# Changes to an antibody Fv against competence protein ComEA

The antibody covered a largely helical surface of competence protein ComEA from Pseudomonadaceae. In this patch, acidic side chains lay among exposed valine and leucine residues, beside a glycine-rich loop that led into a helix beginning with two serines. Every structure and binding outcome described here was computed, and none was measured.

Target sequence: MTRHFFHIVALTFLFCFSLATHAEPPNTATTAPVASEHAGMIDLNSADADTLARELSGIGASKAQAIVDYRDAHGPFVSVDELLEVQGIGSSILERNEKRLTVKP

Starting Fv: VH: QVQLVQSGAEVKKPGASVKVSCKASGYDFTKYFLHWVRQAPGQGLEWIGKIIPQVDRTHFNQKFEDRATLTVDRSTSTVYMELSSLRSEDTAVYYCAKEKKGIFYYWGQGTTVTVSS VL: DIQMTQSPSSLSASVGDRVTITCRTSGNIDDDLAWYQQKPGKAPKLLIYNANKLEDAVPSRFSGSGSGTDYTLTISSLQPEDFATYYCQHNYNLPLTFGGGTKVEIK

Modelled complex:
Amino acid sequence: MTRHFFHIVALTFLFCFSLATHAEPPNTATTAPVASEHAGMIDLNSADADTLARELSGIGASKAQAIVDYRDAHGPFVSVDELLEVQGIGSSILERNEKRLTVKP
Amino acid sequence: QVQLVQSGAEVKKPGASVKVSCKASGYDFTKYFLHWVRQAPGQGLEWIGKIIPQVDRTHFNQKFEDRATLTVDRSTSTVYMELSSLRSEDTAVYYCAKEKKGIFYYWGQGTTVTVSS
Amino acid sequence: DIQMTQSPSSLSASVGDRVTITCRTSGNIDDDLAWYQQKPGKAPKLLIYNANKLEDAVPSRFSGSGSGTDYTLTISSLQPEDFATYYCQHNYNLPLTFGGGTKVEIK
């Protein structure tokens, strides 16, 4: 159900971008350097909750959904350090996962 | 080399506002949270709030949420903390601190704010 | 809010003594704890992060331990320059909170 509905919404979203309406990309223009990132990194601004929960250490379904909810409410993350705004994500979880995380421009 | 240089001491009367500056250098100012922490005479440390300068995104300790404002001048790499409706218990040293991965590695020198009648 | 309780509030010790400072939290903070040293008139200085990781250039006589809600800073052989107040701080949730401090005096 959600995958079929997501397919329709995704096509509509891309069409809105093509028409250049007031539908801006969800990412804020971030100038974070990409050169320090590693291949296979997880983008905090595009990964869904299932991916975050599966791939990140110490982040289960509840925290993964909180990450998605945070970016939906406040706009795209500007840095990986901004994860600290999500309840229950502190410096230890960030340290364990930072080499796997990125914020794409 | 990371440096945080704060504005000078302030003396204020109750009910006034104070605006303390913190000028950052030696790192990409826009990408890291800058925090404000205060310390009343003979007391411990108390977190006030933080800002990420690229987008002016802020979070405050609820205790200060109604009186504290954080603003940014990106052209000078400076954050301003304004505290309004001052009371004598707001007398403290105010620090800015740079966060890296949730940890405060670098602190400003502190700004003494005295609120007295 | 997570409350941070440090003990003792102050202590006096001799050069060479082993000093232990505790920080108890009102809820689990998953090792999201830092220790700071503050000398009079100075800003705090980071010693330990993530409960047990020593910051670079900090002398190895400093160590951190603990987990969950109970954390400890240890100075294995107290030196004259260790006269200071020590604070724990968590970054597990907002608001960030600090312990009340432990003042260490050298006899």
């Amino acid at each position: 159900m959600t995958r079929h509905f997501f397919h329709i919404v995704a096509l509509t979203f891309l069409f809105c971008f093509s028409l250049a309406t007031h539908a801006e990309p969800p990412n804020t223009a971030t100038t974070a350097p990409v050169a320090s990132e590693h291949a296979g990194m997880i983008d905090l601004n595009s990964a869904d909750a299932d991916t975050l929960a599966r791939e990140l250490s110490g982040i289960g379904a509840s925290k993964a959904q909180a990450i998605v909810d945070y970016r939906d409410a406040h706009g795209p993350f500007v840095s990986v350090d901004e994860l600290l705004e999500v309840q229950g994500i502190g410096s230890s979880i960030l340290e364990r996962n930072e080499k796997r995380l990125t914020v794409k421009p | 080399q990371v440096q945080l240089v704060q504005s000078g001491a302030e003396v204020k009367k109750p009910g006034a506002s104070v605006k303390v500056s913190c000028k950052a250098s030696g790192y990409d100012f826009t990408k890291y949270f800058l925090h404000w922490v205060r310390q009343a005479p003979g007391q411990g440390l108390e977190w006030i709030g933080k800002i990420i300068p690229q987008v002016d995104r802020t979070h405050f300790n609820q205790k200060f949420e109604d009186r504290a404002t954080l603003t940014v001048d990106r052209s000078t790499s400076t954050v301003y903390m304004e505290l309004s409706s001052l009371r004598s218990e707001d007398t403290a040293v105010y620090y800015c601190a740079k966060e890296k991965k949730g940890i405060f590695y670098y602190w400003g020198q502190g700004t003494t704010v005295t609120v007295s009648s | 809010d997570i409350q941070m309780t440090q003990s003792p509030s102050s202590l006096s010790a001799s050069v060479g003594d082993r000093v232990t400072i505790t920080c108890r939290t009102s809820g689990n903070i998953d090792d999201d704890l830092a220790w700071y040293q503050q000398k009079p008139g100075k800003a705090p200085k980071l010693l330990i992060y993530n409960a047990n990781k020593l910051e670079d250039a900090v002398p190895s006589r400093f160590s951190g331990s603990g987990s969950g809600t109970d954390y400890t800073l240890t100075i294995s052989s107290l030196q004259p320059e260790d006269f200071a107040t020590y604070y724990c701080q968590h970054n597990y949730n907002l608001p960030l909170t600090f312990g009340g401090g432990t003042k260490v005096e050298i006899k």

Residues were numbered sequentially along each chain, not by an antibody scheme. Each design was made from and compared with the reference, the best design so far, initially the starting Fv.

## Design 1: heavy-chain R57S; light-chain D30W, N91S

Carrying heavy-chain R57S with light-chain D30W and N91S, the Fv was predicted to be a much weaker binder than the reference. Heavy-chain Arg57 had formed a salt bridge with target Glu82 and a hydrogen bond to the target His74 backbone, while both light-chain residues had bonded to the serine pair. The variant could not be placed reliably, but serine lacks arginine's reach and charge.

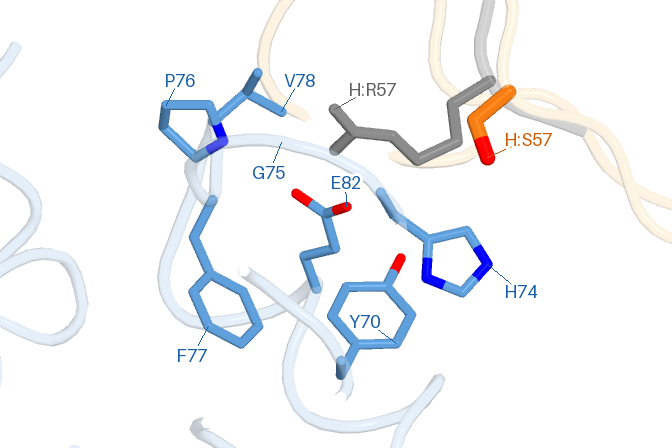
Heavy-chain R57S near target His74 and Glu82, with the old side chain gray, the new one orange and target residues blue. These views use one predicted model apiece and draw its polar contacts as dashes; the text goes by what most predictions agree on, which may be fewer bonds.

## Design 2: heavy-chain K31R, Y32H, G102P

Heavy-chain K31R, Y32H and G102P were expected to leave the Fv less able to bind. The heavy-chain Lys31 backbone had bonded to target Ser79, and heavy-chain Tyr32 had rested against target Asp81. The new contacts were uncertain, though proline may have restricted the CDR-H3 backbone.

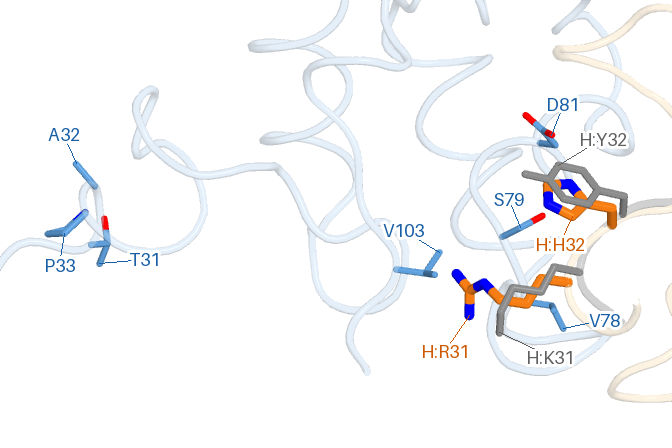
Heavy-chain K31R and Y32H with target Val78, Ser79 and Asp81.

## Design 3: heavy-chain Y32F, F33E; light-chain Y49L

In our computational screen, heavy-chain Y32F and F33E with light-chain Y49L were predicted to weaken binding greatly. Heavy-chain Phe33 had lain against target Glu82 and Glu85, so a glutamate there plausibly met repulsion. No dependable model of the complex emerged to confirm this.

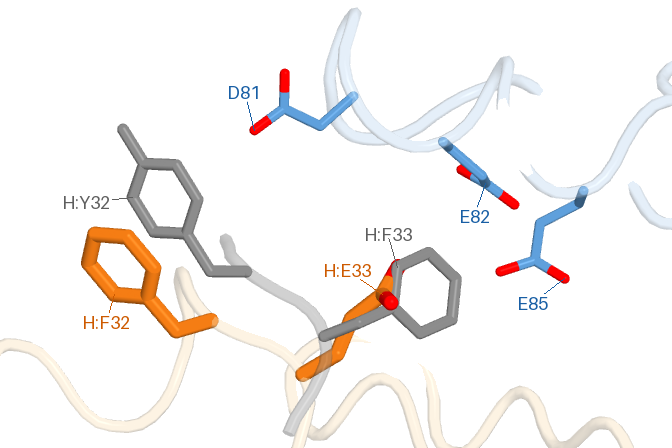
Heavy-chain F33E and Y32F with target Asp81, Glu82 and Glu85.

## Design 4: heavy-chain H59N, G102F; light-chain D31Q

After heavy-chain H59N and G102F with light-chain D31Q, the predicted affinity was much lower. Heavy-chain His59 had hydrogen-bonded to target Glu85, and heavy-chain Gly102 had grazed target Leu84 and Ser91. A phenyl ring may not have fitted there, although the variant's position remained unresolved.

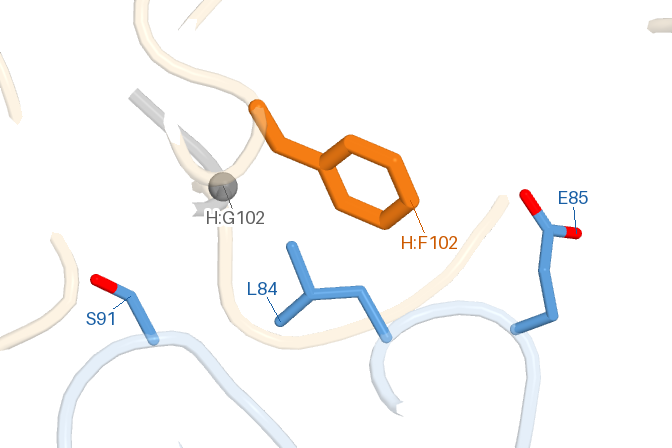
Heavy-chain G102F with target Leu84, Glu85 and Ser91.

## Design 5: light-chain D30I, N50Q, N93Y

With light-chain D30I, N50Q and N93Y, the modelled affinity sank far below that of the reference. Light-chain Asn50 had hydrogen-bonded to both target Ser91 and Glu95. The longer glutamine might have misaligned that amide, but no trustworthy arrangement was obtained.

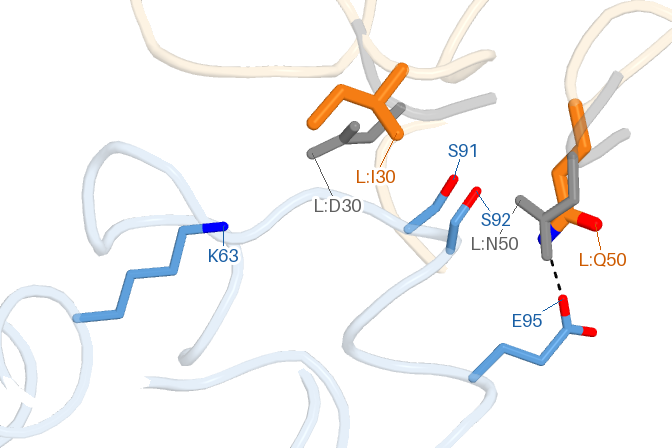
Light-chain N50Q and D30I with target Ser91, Ser92 and Glu95.

## Design 6: heavy-chain K101L; light-chain D32N, N91Y

Carrying heavy-chain K101L with light-chain D32N and N91Y, the Fv was computed to bind much more weakly. Heavy-chain Lys101 had paired with target Glu98, and light-chain Asp32 and Asn91 had bonded to the backbone at the target's serine pair. Lost charge or tyrosine's bulk could have been responsible, and the complex was too uncertain to say which.

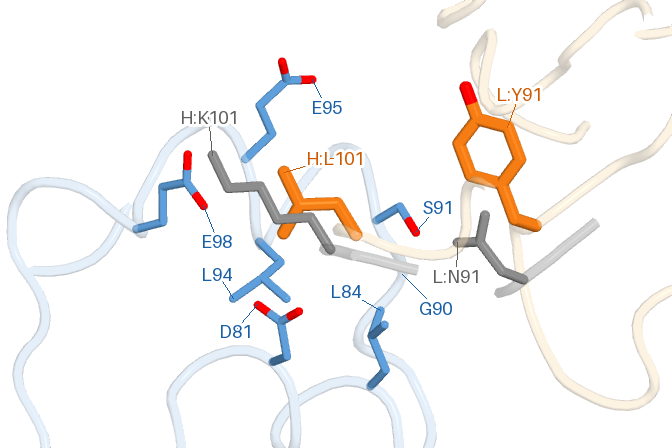
Heavy-chain K101L and light-chain N91Y with target Ser91, Leu94 and Glu98.

## Design 7: heavy-chain Y32W, Q54E, V55G

Heavy-chain Y32W, Q54E and V55G were expected to leave the Fv far less able to bind. Heavy-chain Gln54 and Val55 had both covered target Val78. No reliable placement was found, but the changes removed a nonpolar side chain and added negative charge near an acidic surface.

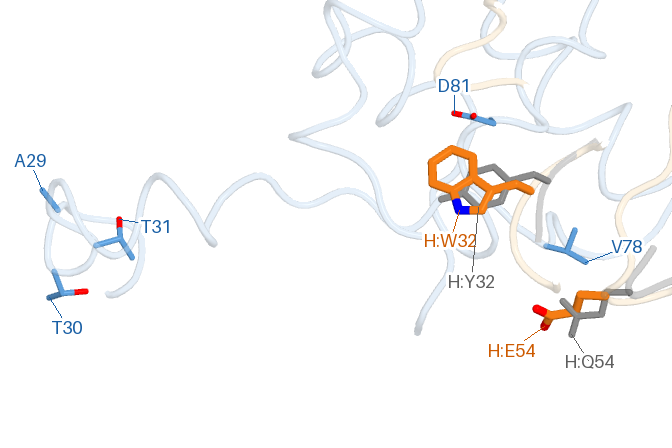
Heavy-chain Y32W and Q54E with target Val78 and Asp81.

## Design 8: heavy-chain R57H, K101F; light-chain L94Y

In our screen, heavy-chain R57H and K101F with light-chain L94Y were predicted to strengthen binding, and this design became the reference. Heavy-chain Phe101 kept the backbone hydrogen bond to target Asp81 and spread beyond target Leu94 and Glu98 onto Val80, Asp81, Ser91 and Glu95. Heavy-chain Lys100 took over the salt bridge to target Glu98.

Light-chain Tyr94 lay against target Leu84 and Glu85, where leucine had only brushed the glutamate. The added packing probably outweighed the losses, which included the bonds from heavy-chain Arg57 to target His74 and Glu82.

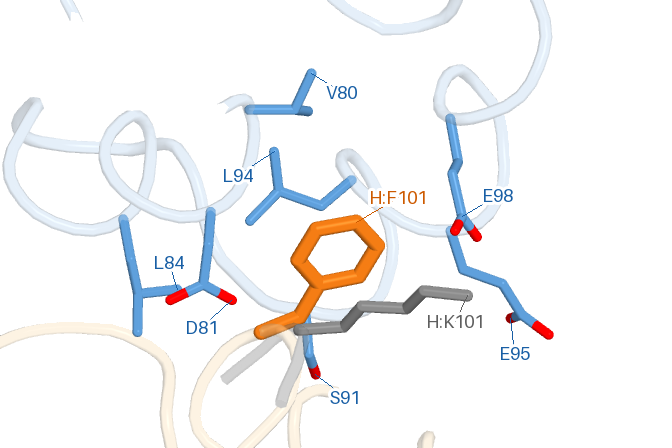
Heavy-chain K101F with target Val80, Asp81, Leu94 and Glu98.

## Design 9: heavy-chain H57R, F101L; light-chain N91D

After heavy-chain H57R and F101L with light-chain N91D, the predicted affinity was much higher, and all three changes entered the reference. The restored heavy-chain Arg57 regained its bonds to target His74 and Glu82. Heavy-chain Leu101 covered less than phenylalanine but still met target Leu94 and Glu98, while the heavy-chain Lys100 salt bridge disappeared.

Light-chain Asp91 kept asparagine's hydrogen bond to target Ser91, and also pressed against that serine and bonded to its backbone. A carboxylate suits the exposed backbone amides at the start of a helix, although its contribution was not isolated.

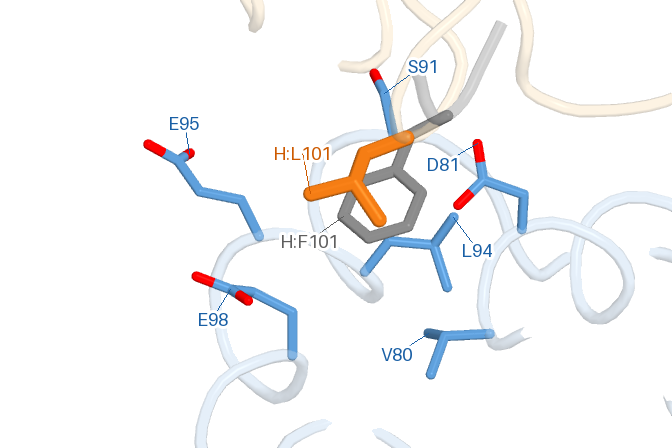
Heavy-chain F101L with target Asp81, Leu94 and Glu98.

## Design 10: heavy-chain L101F; light-chain Y49Q, K53R

With heavy-chain L101F and light-chain Y49Q and K53R, the computed affinity fell below that of the reference. Phenylalanine again widened the contact, and light-chain Arg53 and heavy-chain Lys100 formed salt bridges with target Glu95 and Glu98, respectively. Light-chain Asn50 lost its close fit against target Ser91, but the contacts did not readily explain the decline.

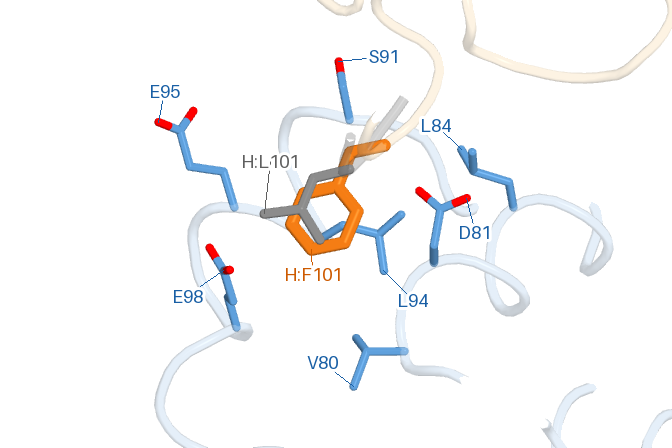
Heavy-chain L101F with target Val80, Leu94, Glu95 and Glu98.

## Design 11: heavy-chain E99N; light-chain D31N, Y49I

Carrying heavy-chain E99N with light-chain D31N and Y49I, the Fv was predicted to be a far weaker binder. Heavy-chain Asn99 replaced a like-charge approach to target Asp81 with a hydrogen bond. However, light-chain Asn31 lost the backbone bond to target Ser92, and light-chain Ile49 lacked tyrosine's faint contact with target Glu95. Loosening on the light-chain side may have outweighed the relieved repulsion.

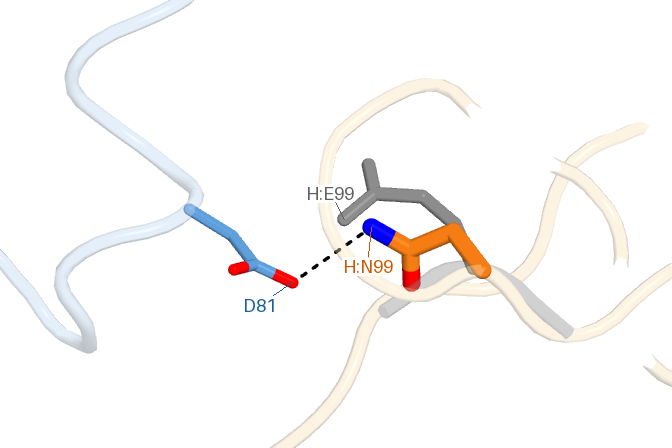
Heavy-chain E99N with target Asp81, the old binder laid onto the new pose.

## Design 12: heavy-chain V55T, I103V; light-chain D32N

Heavy-chain V55T and I103V with light-chain D32N were expected to leave the Fv much less able to bind. Heavy-chain Thr55 still met target Val78, but the shorter heavy-chain Val103 scarcely reached target Ser91. Light-chain Asn32 kept its bonds to the target backbone but lost the one to the target Ser92 side chain, and the light-chain Asp31 bond to that serine also vanished. A looser hold on the serine pair was a likely cause.

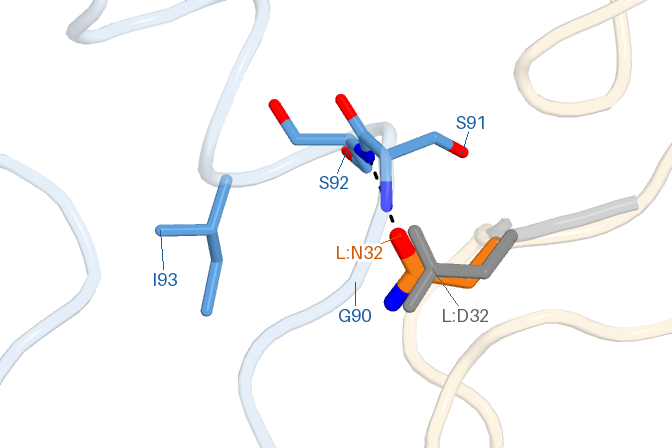
Light-chain D32N with target Gly90, Ser91 and Ser92.

## Design 13: heavy-chain F33M, G102D; light-chain D91F

In our screen, heavy-chain F33M and G102D with light-chain D91F were predicted to weaken binding sharply. Phenylalanine could not supply the side-chain hydrogen bonding of light-chain Asp91 at target Ser91, and heavy-chain Asp102 put an acid where glycine had bordered target Asp81. Either may have hurt, but the binding geometry was undetermined.

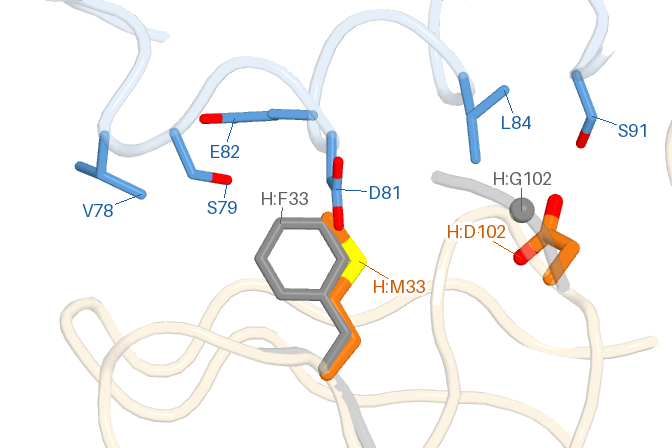
Heavy-chain F33M and G102D with target Asp81, Glu82 and Leu84.

## Design 14: light-chain D32W, N50Y, D91E

After light-chain D32W, N50Y and D91E, the modelled affinity was far lower. All three replaced residues had hydrogen-bonded to target Ser91. Larger side chains probably crowded this site, although the new contacts could not be established.

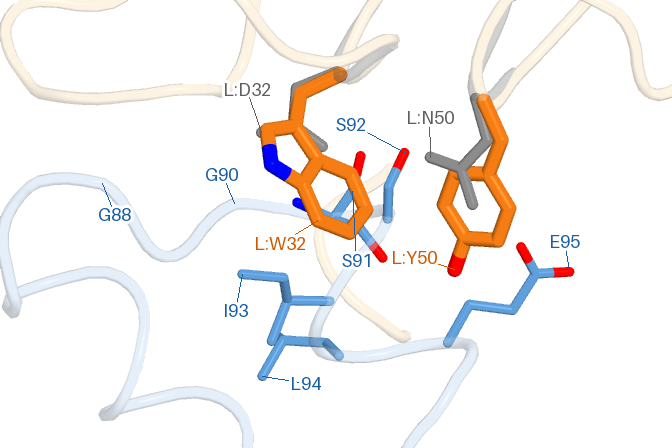
Light-chain D32W and N50Y with target Ser91, Ser92 and Glu95, the variant laid onto the earlier design's pose.

## Design 15: heavy-chain K50R, G102L; light-chain N50M

With heavy-chain K50R and G102L and light-chain N50M, the predicted affinity dropped far below that of the reference. Heavy-chain Lys50 had paired with target Glu85, and arginine retained its charge. No settled complex emerged, but added bulk at heavy-chain 102 and loss of the light-chain Asn50 amide were plausible causes.

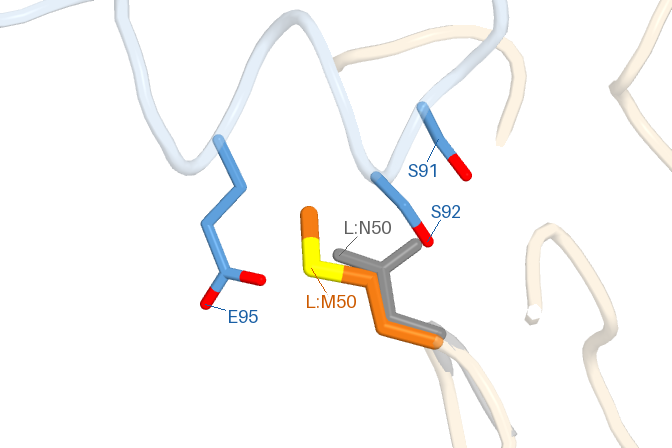
Light-chain N50M with target Ser91, Ser92 and Glu95, the variant laid onto the earlier design's pose.

## Design 16: heavy-chain R57K, H59K; light-chain N50R

Carrying heavy-chain R57K and H59K with light-chain N50R, the Fv was computed to be a weaker binder. The new side chains formed salt bridges with target Glu82, Glu85 and Glu95, respectively. Yet light-chain positions 31, 32 and 50 each lost hydrogen bonding to the target's serine pair, suggesting that extra charge pairing did not compensate.

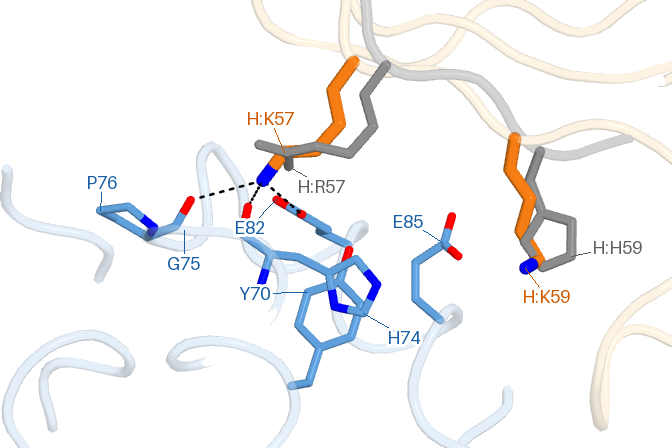
Heavy-chain R57K and H59K with target His74, Pro76, Glu82 and Glu85.

## Design 17: heavy-chain L101R; light-chain D32S, Y94F

Heavy-chain L101R with light-chain D32S and Y94F was expected to leave the Fv less able to bind. Heavy-chain Arg101 added a salt bridge to target Glu98, and light-chain Phe94 kept its packing and gained a backbone bond to target Gln87. The cost may have lain at target Ser92, which lost its side-chain bond to light-chain position 32 and its bond to the light-chain Asp31 backbone.

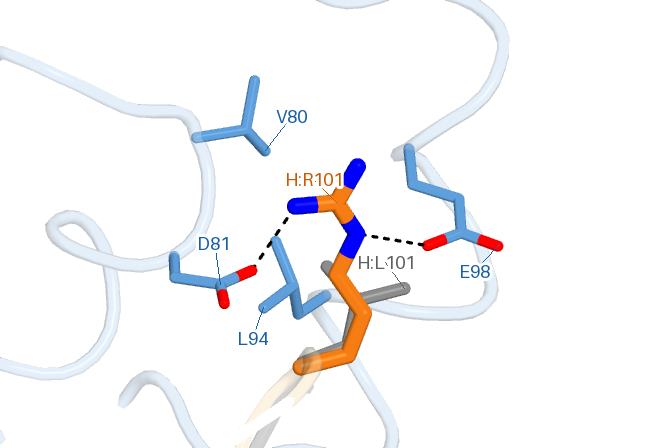
Heavy-chain L101R with target Asp81, Leu94 and Glu98.

## Heavy-chain K101L with light-chain N91D and L94Y

Design 9 was the best overall and was predicted to bind far better than the starting Fv, with a confidently modelled interface. Its net changes were heavy-chain K101L and light-chain N91D and L94Y.

Final Fv: VH: QVQLVQSGAEVKKPGASVKVSCKASGYDFTKYFLHWVRQAPGQGLEWIGKIIPQVDRTHFNQKFEDRATLTVDRSTSTVYMELSSLRSEDTAVYYCAKEKLGIFYYWGQGTTVTVSS VL: DIQMTQSPSSLSASVGDRVTITCRTSGNIDDDLAWYQQKPGKAPKLLIYNANKLEDAVPSRFSGSGSGTDYTLTISSLQPEDFATYYCQHDYNYPLTFGGGTKVEIK

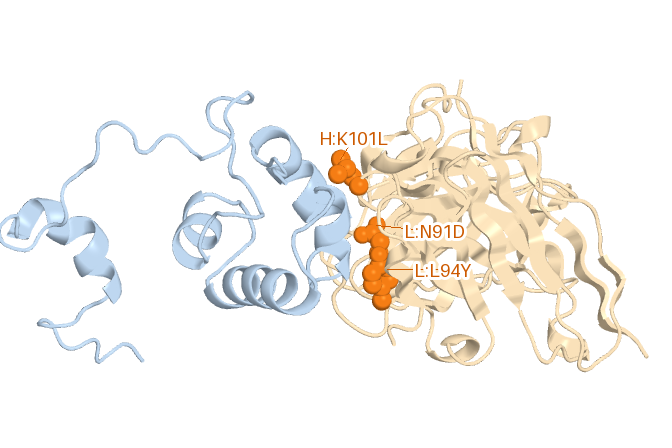
The whole final complex, with the target pale blue, the binder pale orange and side chains that differ from the start as orange spheres.

## What the predictions favored

Because changes were made in groups, preferences at single positions remained inferences. Around target Ser91 and Ser92, the predictions favored short hydrogen-bonding side chains, namely light-chain Asp32, Asn50 and Asp91, supported by the backbone of light-chain 30 and 31 and by heavy-chain Ile103. Opposite target Glu82 and Glu85, they favored basic or hydrogen-bonding residues, namely heavy-chain Arg57, Lys50 and His59. The preferred packing placed heavy-chain Leu101 on target Leu94, heavy-chain Val55 on target Val78, and the rings of heavy-chain Phe33 and light-chain Tyr94 along the target's Asp81 to Glu85 stretch.

The predictions disfavored designs that replaced heavy-chain Gly102, added acids to the heavy-chain loops, or enlarged or neutralized the light-chain residues around the serine pair. Extra salt bridges did not rescue designs that lost hydrogen bonds to those serines.